User: What chemical problem does this site on the PIN domain-containing protein from Cyclobacteriaceae pose?

Target: MIVPDTNIWIEFFKQSDHITPQIKDLLKHRQIATLEPIFSELIYGVRTNDEKEIVLSYWRILPKLNFSLLKAAEFANSNNYLNLGIGLIDAVIIEPVISNNLKLWTLDKKISRVVDAQFLY

Starting binder: MIEDASDYLSDEDFVELFELLGDTYQLAYKIREKRKNGEPIDPDEEERLPRLKRKASKLFKKFKRKKEQQ

Expert: The site mixes greasy helical surfaces with charged side chains and exposed loop backbone, so a small binder must cover the former without stranding polar groups. All structures and binding effects here come from computation, not measurement.

User: Binder L21, in the first helix, rests against target I54, S57 and Y58. Does L to N at position 21 push predicted affinity up or down?

Expert: Down. No reliable binding mode emerges, probably because a polar amide suits this largely hydrophobic patch poorly. The starting design remains the running best.

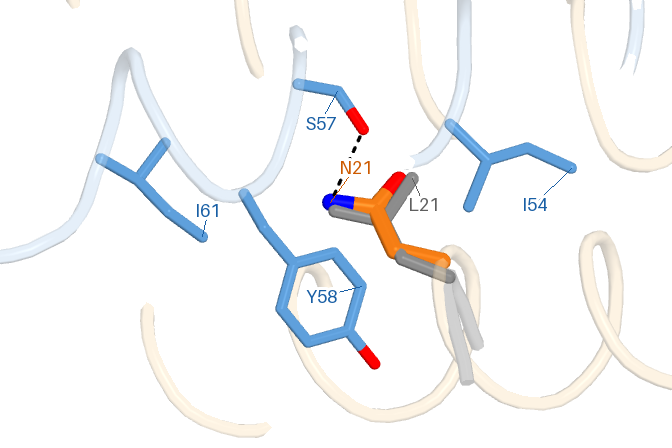
L to N at position 21 near target I54, S57, Y58 and I61, with the old side chain gray, the new one orange and target residues blue. Each close-up shows one of several predicted models, with close polar atoms joined by dashes; some don't hold up in repeat predictions, and the text doesn't count them.

User: In the binder's opening loop, E3 pairs backbone to backbone with target K64. Any predicted benefit from E to K at position 3?

Expert: No benefit, no harm, so E3 stays. K3 has no lasting contact and binder D4 leaves target P63, but binder I2 takes over the K64 bond, which may compensate.

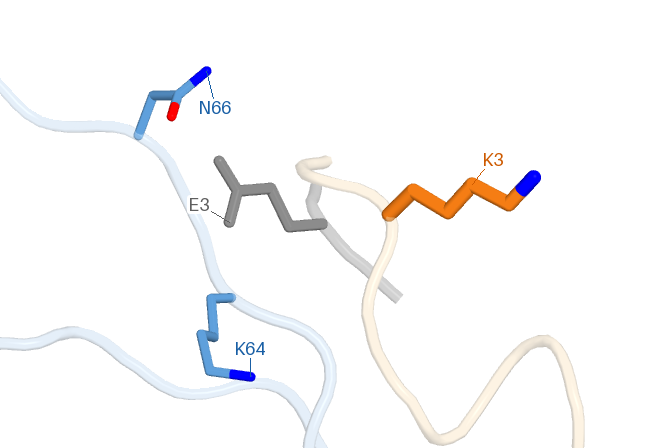
E to K at position 3, with target K64 and N66.

User: Binder Y25 nestles among target F13, E51, I54 and V55, near L21's patch. Is weaker binding predicted with Y to R at position 25 plus L to Y at position 21?

Expert: Yes, far weaker binding is predicted, and no dependable complex forms in the model. Burying a charge at 25 or crowding position 21 could be responsible. Both are dropped.

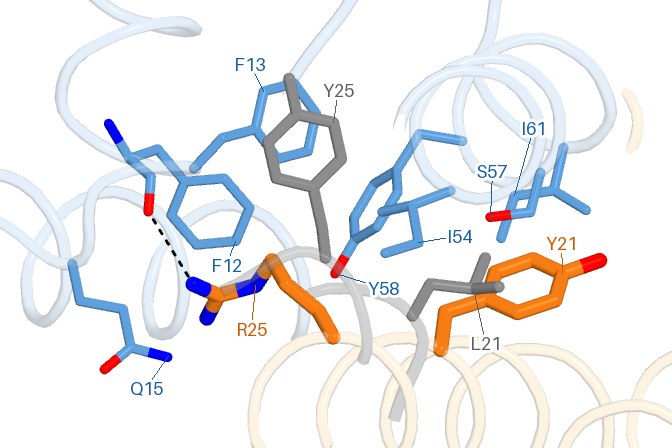
Y to R at position 25 and L to Y at position 21, with target F13, I54, S57 and Y58.

User: Binder D4 touches target P63, while A28 in the first helix has no steady partner. Which way do D to W at position 4 and A to Y at position 28 move predicted affinity?

Expert: Down, so neither is kept. The binder's placement becomes uncertain; either large ring may be hard to accommodate.

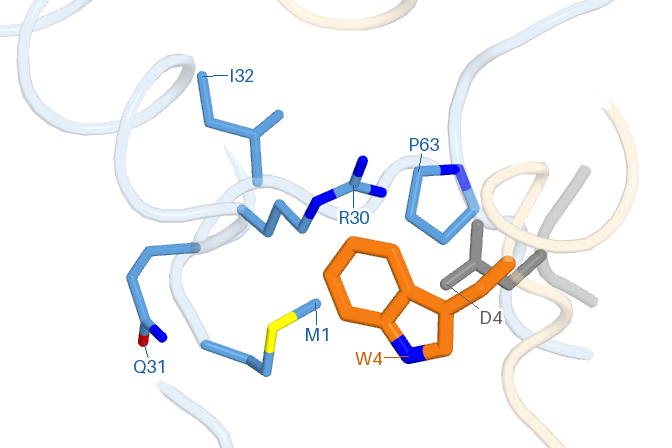
D to W at position 4, with target R30, I32 and P63.

User: Binder Q26 hydrogen-bonds to target Q15 and the backbone of F12. Any benefit from Q to Y at position 26?

Expert: Yes, a predicted benefit, making this the running best. Tyrosine gives up those bonds and lies against target K14 and Q15, whose side-chain carbons plausibly suit a broad ring.

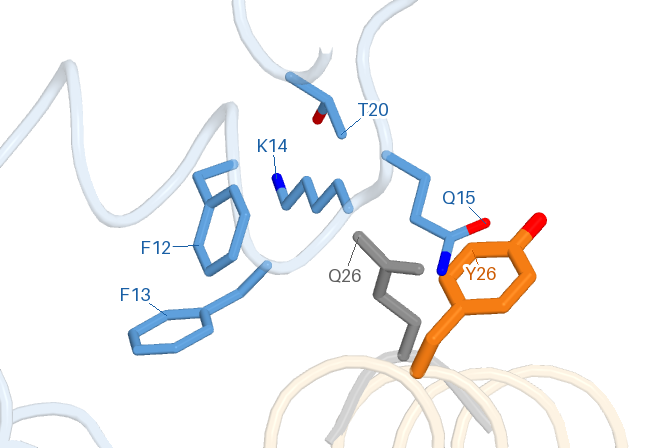
Q to Y at position 26, with target F12, K14 and Q15.

User: In the second helix, binder K53 forms a salt bridge with target D50. Is the variant with K to R at position 53 expected to bind less well than the running best?

Expert: Yes, weaker binding is predicted, so lysine stays. Arginine makes the same bridge, and the contacts don't explain the decline.

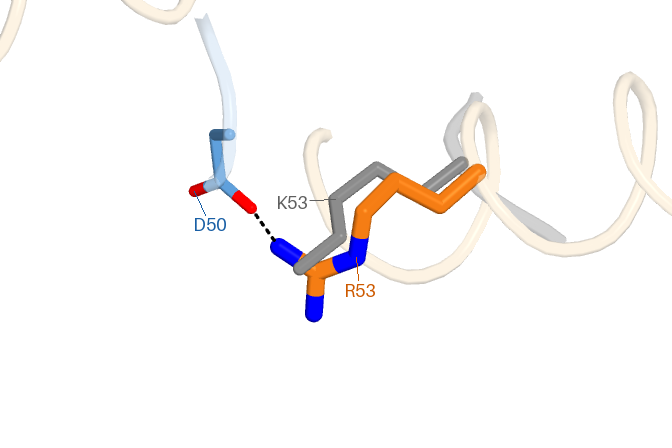
K to R at position 53, with target D50.

User: Binder Y29 leans on target K14. Does Y to I at position 29 raise or lower predicted affinity?

Expert: It lowers it, and is set aside. Isoleucine touches target E51 instead, perhaps being too short to reach K14. Farther away, binder M1 and S10 lose backbone hydrogen bonds to target N66 and R30.

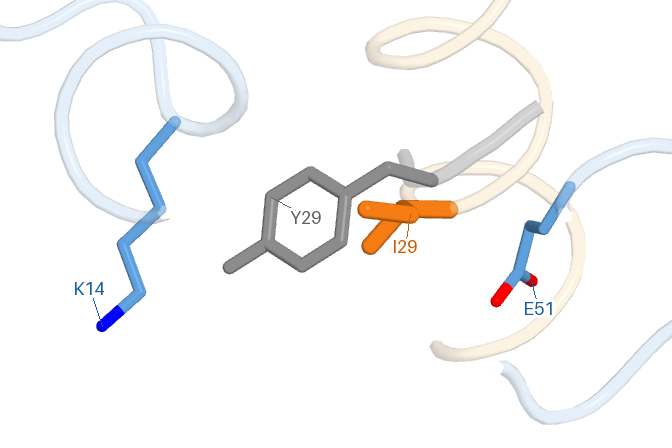
Y to I at position 29, with target K14 and E51.

User: Is anything gained from Y to L at position 25, where the binder's ring meets target F13, E51, I54 and V55?

Expert: Nothing; it's a predicted liability, and Y25 stays. The model finds no convincing placement, suggesting that hydrophobicity alone cannot replace the ring's size and shape.

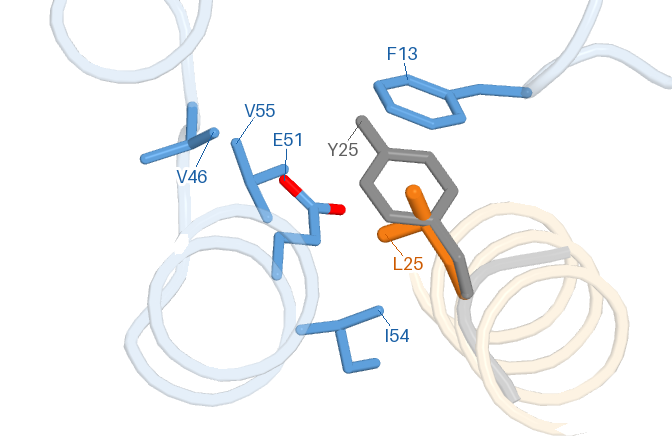
Y to L at position 25, with target F13, E51, I54 and V55.

User: Binder A5, in the loop, only grazes target R60, I61 and K64. Would A to D at position 5 be predicted to weaken binding?

Expert: No; better binding is predicted, and this becomes the running best. D5 merely brushes R60, while binder M1 shifts a backbone hydrogen bond from target N66 to N100. Negative charge may suit the basic neighborhood, though no salt bridge appears at D5.

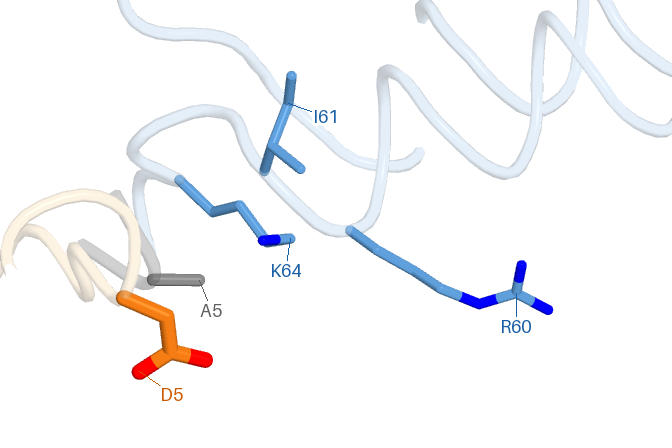
A to D at position 5, with target R60, I61 and K64.

User: Binder E3 holds the backbone of target K64, and Y25 fills the patch around target F13. Do E to N at position 3 and Y to F at position 25 push predicted affinity up or down?

Expert: Neither direction, it seems, and the running best stands. Both keep their predecessors' contacts, suggesting that the backbone matters at 3 and the ring, more than its hydroxyl, at 25.

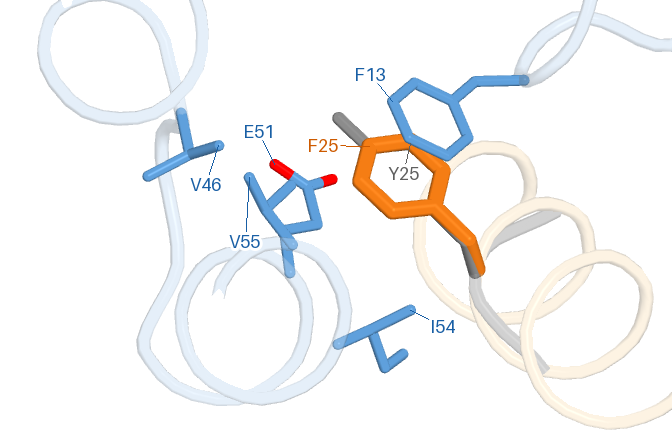
Y to F at position 25, with target F13, E51, I54 and V55.

User: Binder I2 touches target P63 and L65, and binder F14 covers target L27, R30 and I61. Any benefit from I to S at position 2 with F to I at position 14?

Expert: None. The pair is a predicted liability and is discarded. S2 loses contact, I14 only skims R30, and the binder's loop loses backbone bonds to target K64, N66 and N100. Reduced hydrophobic cover at either position could be the cause.

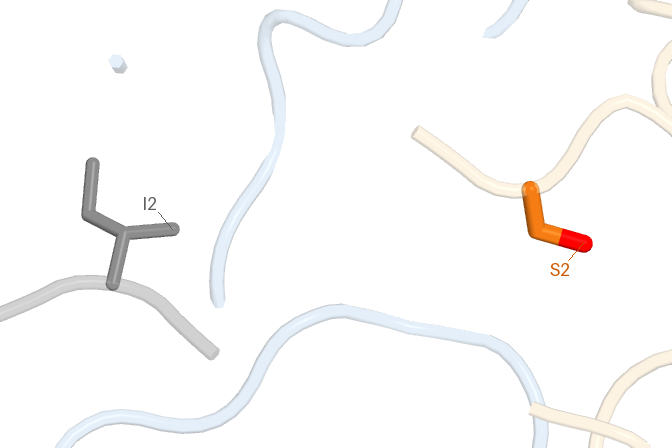
I to S at position 2, with the old binder laid onto the new pose and no target residue near enough to draw.

User: Binder A28 now just brushes target D50 and E51. Would A to L at position 28 be expected to weaken binding?

Expert: No, better binding is expected, giving a new running best. Leucine settles against both acidic residues, probably filling space beside their carbon atoms. Binder K53 loses its snug fit against D50 but keeps the salt bridge.

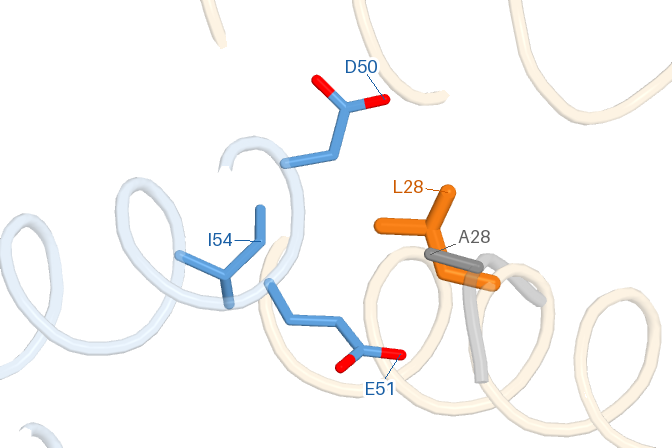
A to L at position 28, with target D50, E51 and I54.

User: Binder M1 bonds through its backbone to target N66 and N100, and binder V15 touches target L27. Where do M to N at position 1 and V to T at position 15 take predicted affinity?

Expert: Up, and both are carried forward. Their contacts are unchanged, leaving the gain unexplained and neither replacement individually credited.

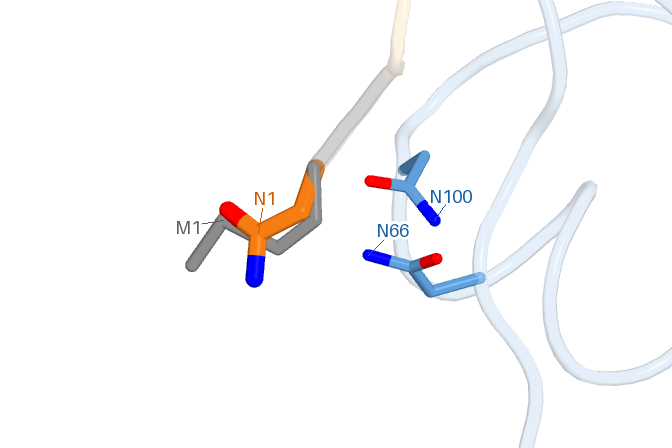
M to N at position 1, with target N66 and N100.

User: The backbone of binder S10 hydrogen-bonds to target R30, and Y25 still sits by target F13. Any benefit from S to M at position 10 with Y to F at position 25?

Expert: None; they are a large predicted liability and are left behind. F25 keeps the ring's contacts, but M10 loses the R30 bond, and binder F18 loses target I32. Since F25 was tolerated earlier, suspicion falls on methionine disturbing the loop's approach to the helix, though it is not tested alone.

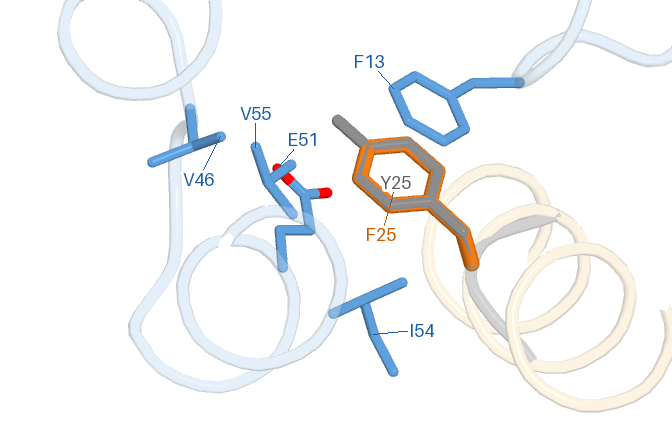
Y to F at position 25, with target F13, E51, I54 and V55.

User: In the second helix, binder K53 bridges to target D50, and F60 lies against target S57, R60 and I61. Is weaker binding predicted for K to R at position 53 plus F to M at position 60?

Expert: No; better binding is predicted, and both enter the running best. R53 keeps the bridge and fits closer against D50, while M60 retains the ring's partners; binder D7 loses a salt bridge to target R30. Arginine alone fared worse earlier, so flexible methionine may be helping, but the surrounding binder has changed too.

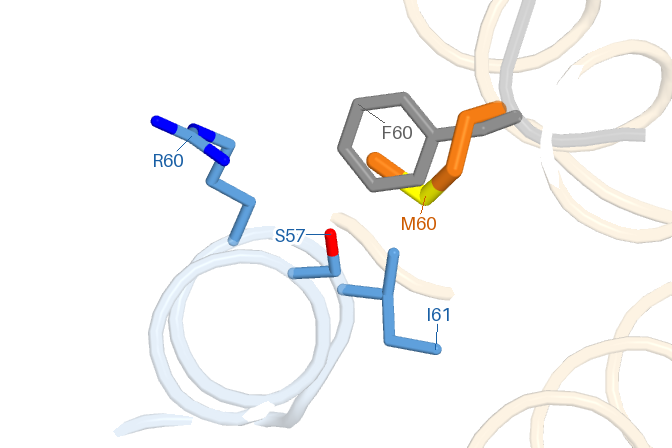
F to M at position 60, with target S57, R60 and I61.

User: Binder I2 touches target P63 and L65, and R53 pairs with target D50. Do I to L at position 2 and R to Q at position 53 move predicted affinity up or down?

Expert: Neither, apparently, so they are not kept. L2 also reaches target M1 and K64, Q53 gives up the salt bridge, and binder D7 regains target R30. Gains and losses may cancel.

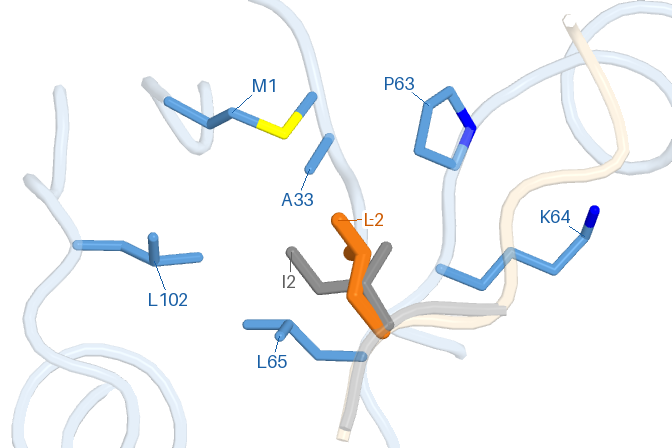
I to L at position 2, with target M1, P63, K64 and L65.

User: Binder E19, in the first helix, scarcely reaches target K24 and L27. Any benefit from E to R at position 19?

Expert: No predicted benefit or harm, and E19 stays. Arginine finds no steady partner, though binder D7 again bridges to target R30. Position 19 is probably too peripheral for its charge to matter much.

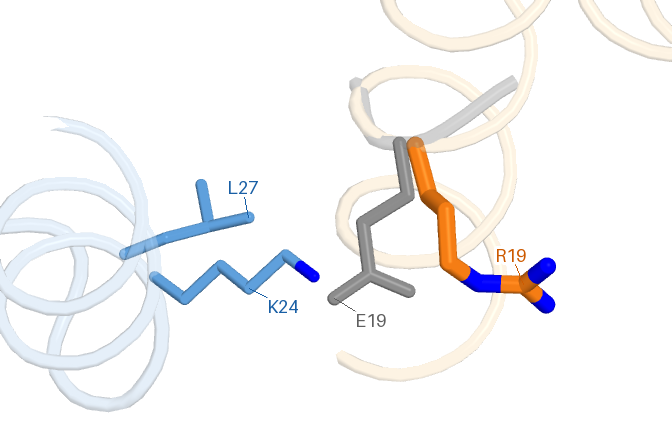
E to R at position 19, with target K24 and L27.

User: Binder S6 hydrogen-bonds to target R30 and the backbone of I61, and touches P63. Is the variant with S to P at position 6 expected to bind less well?

Expert: Yes, weaker binding is predicted, so serine remains. Only the backbone bond to R30 survives, likely because proline has neither a hydroxyl nor a backbone NH.

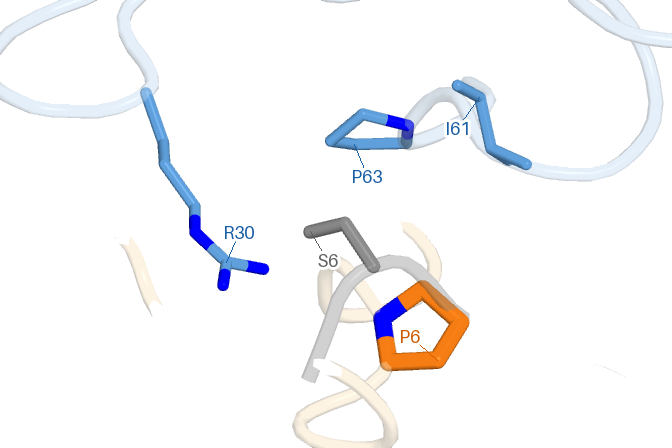
S to P at position 6, with target R30, I61 and P63.

User: Binder F18 reaches target W9, F12, I23, L27, I32, Y58 and L62, while Y29 leans on target K14. Do F to M at position 18 and Y to R at position 29 push predicted affinity up or down?

Expert: Up, and both are kept. M18 touches target L27, Y58 and I61, retaining a backbone bond to Y58, and R29 lies along K14 despite their like charges. Binder D7 regains target R30, and T15 meets target K28. The interface may settle more comfortably, but the contacts don't clearly explain the gain or single out either replacement.

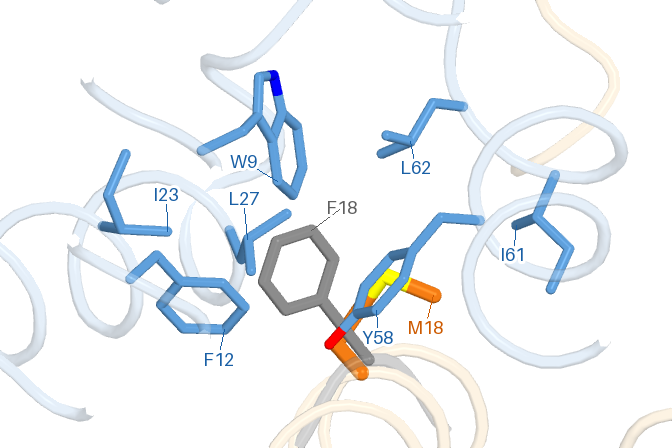
F to M at position 18, with target W9, F12, L27, Y58 and I61.

User: Which design is best overall?

Expert: That last variant, with a confidently modelled interface and far better predicted binding than the start.

Final binder: NIEDDSDYLSDEDFTELMELLGDTYYLLRKIREKRKNGEPIDPDEEERLPRLRRKASKLMKKFKRKKEQQ

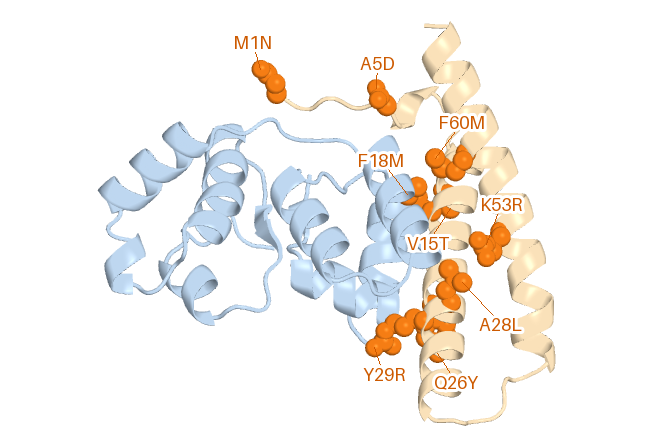
The final complex, with the target pale blue, the binder pale orange and side chains that differ from the start as orange spheres.

User: What does this target want from a binder?

Expert: The predictions favor a hydrophobic face on the binder's first helix: leucine at 21 against target I54 and Y58, an aromatic ring at 25 by target F13 and V55, and leucine at 28 beside target D50 and E51. Near target K14, they favor tyrosine at binder position 26 and a long side chain at 29. Around target I61, the best design uses binder F14, M18 and M60, each examined only in paired replacements.

In the binder's loop, they favor a hydrophobic residue at 2, aspartate at 5, serine at 6 and probably 10, and intact hydrogen bonds to target R30 and the backbone of K64 and N66. Binder positions 3 and 19 appear tolerant, while the choice at 53 seems to depend on context.

They argue against asparagine at 21, leucine at 25, isoleucine at 29 and proline at 6. On paired evidence only, they also discourage large rings at 4, 21 and 28, arginine at 25, methionine at 10, and shrinking the side chains at 2 and 14.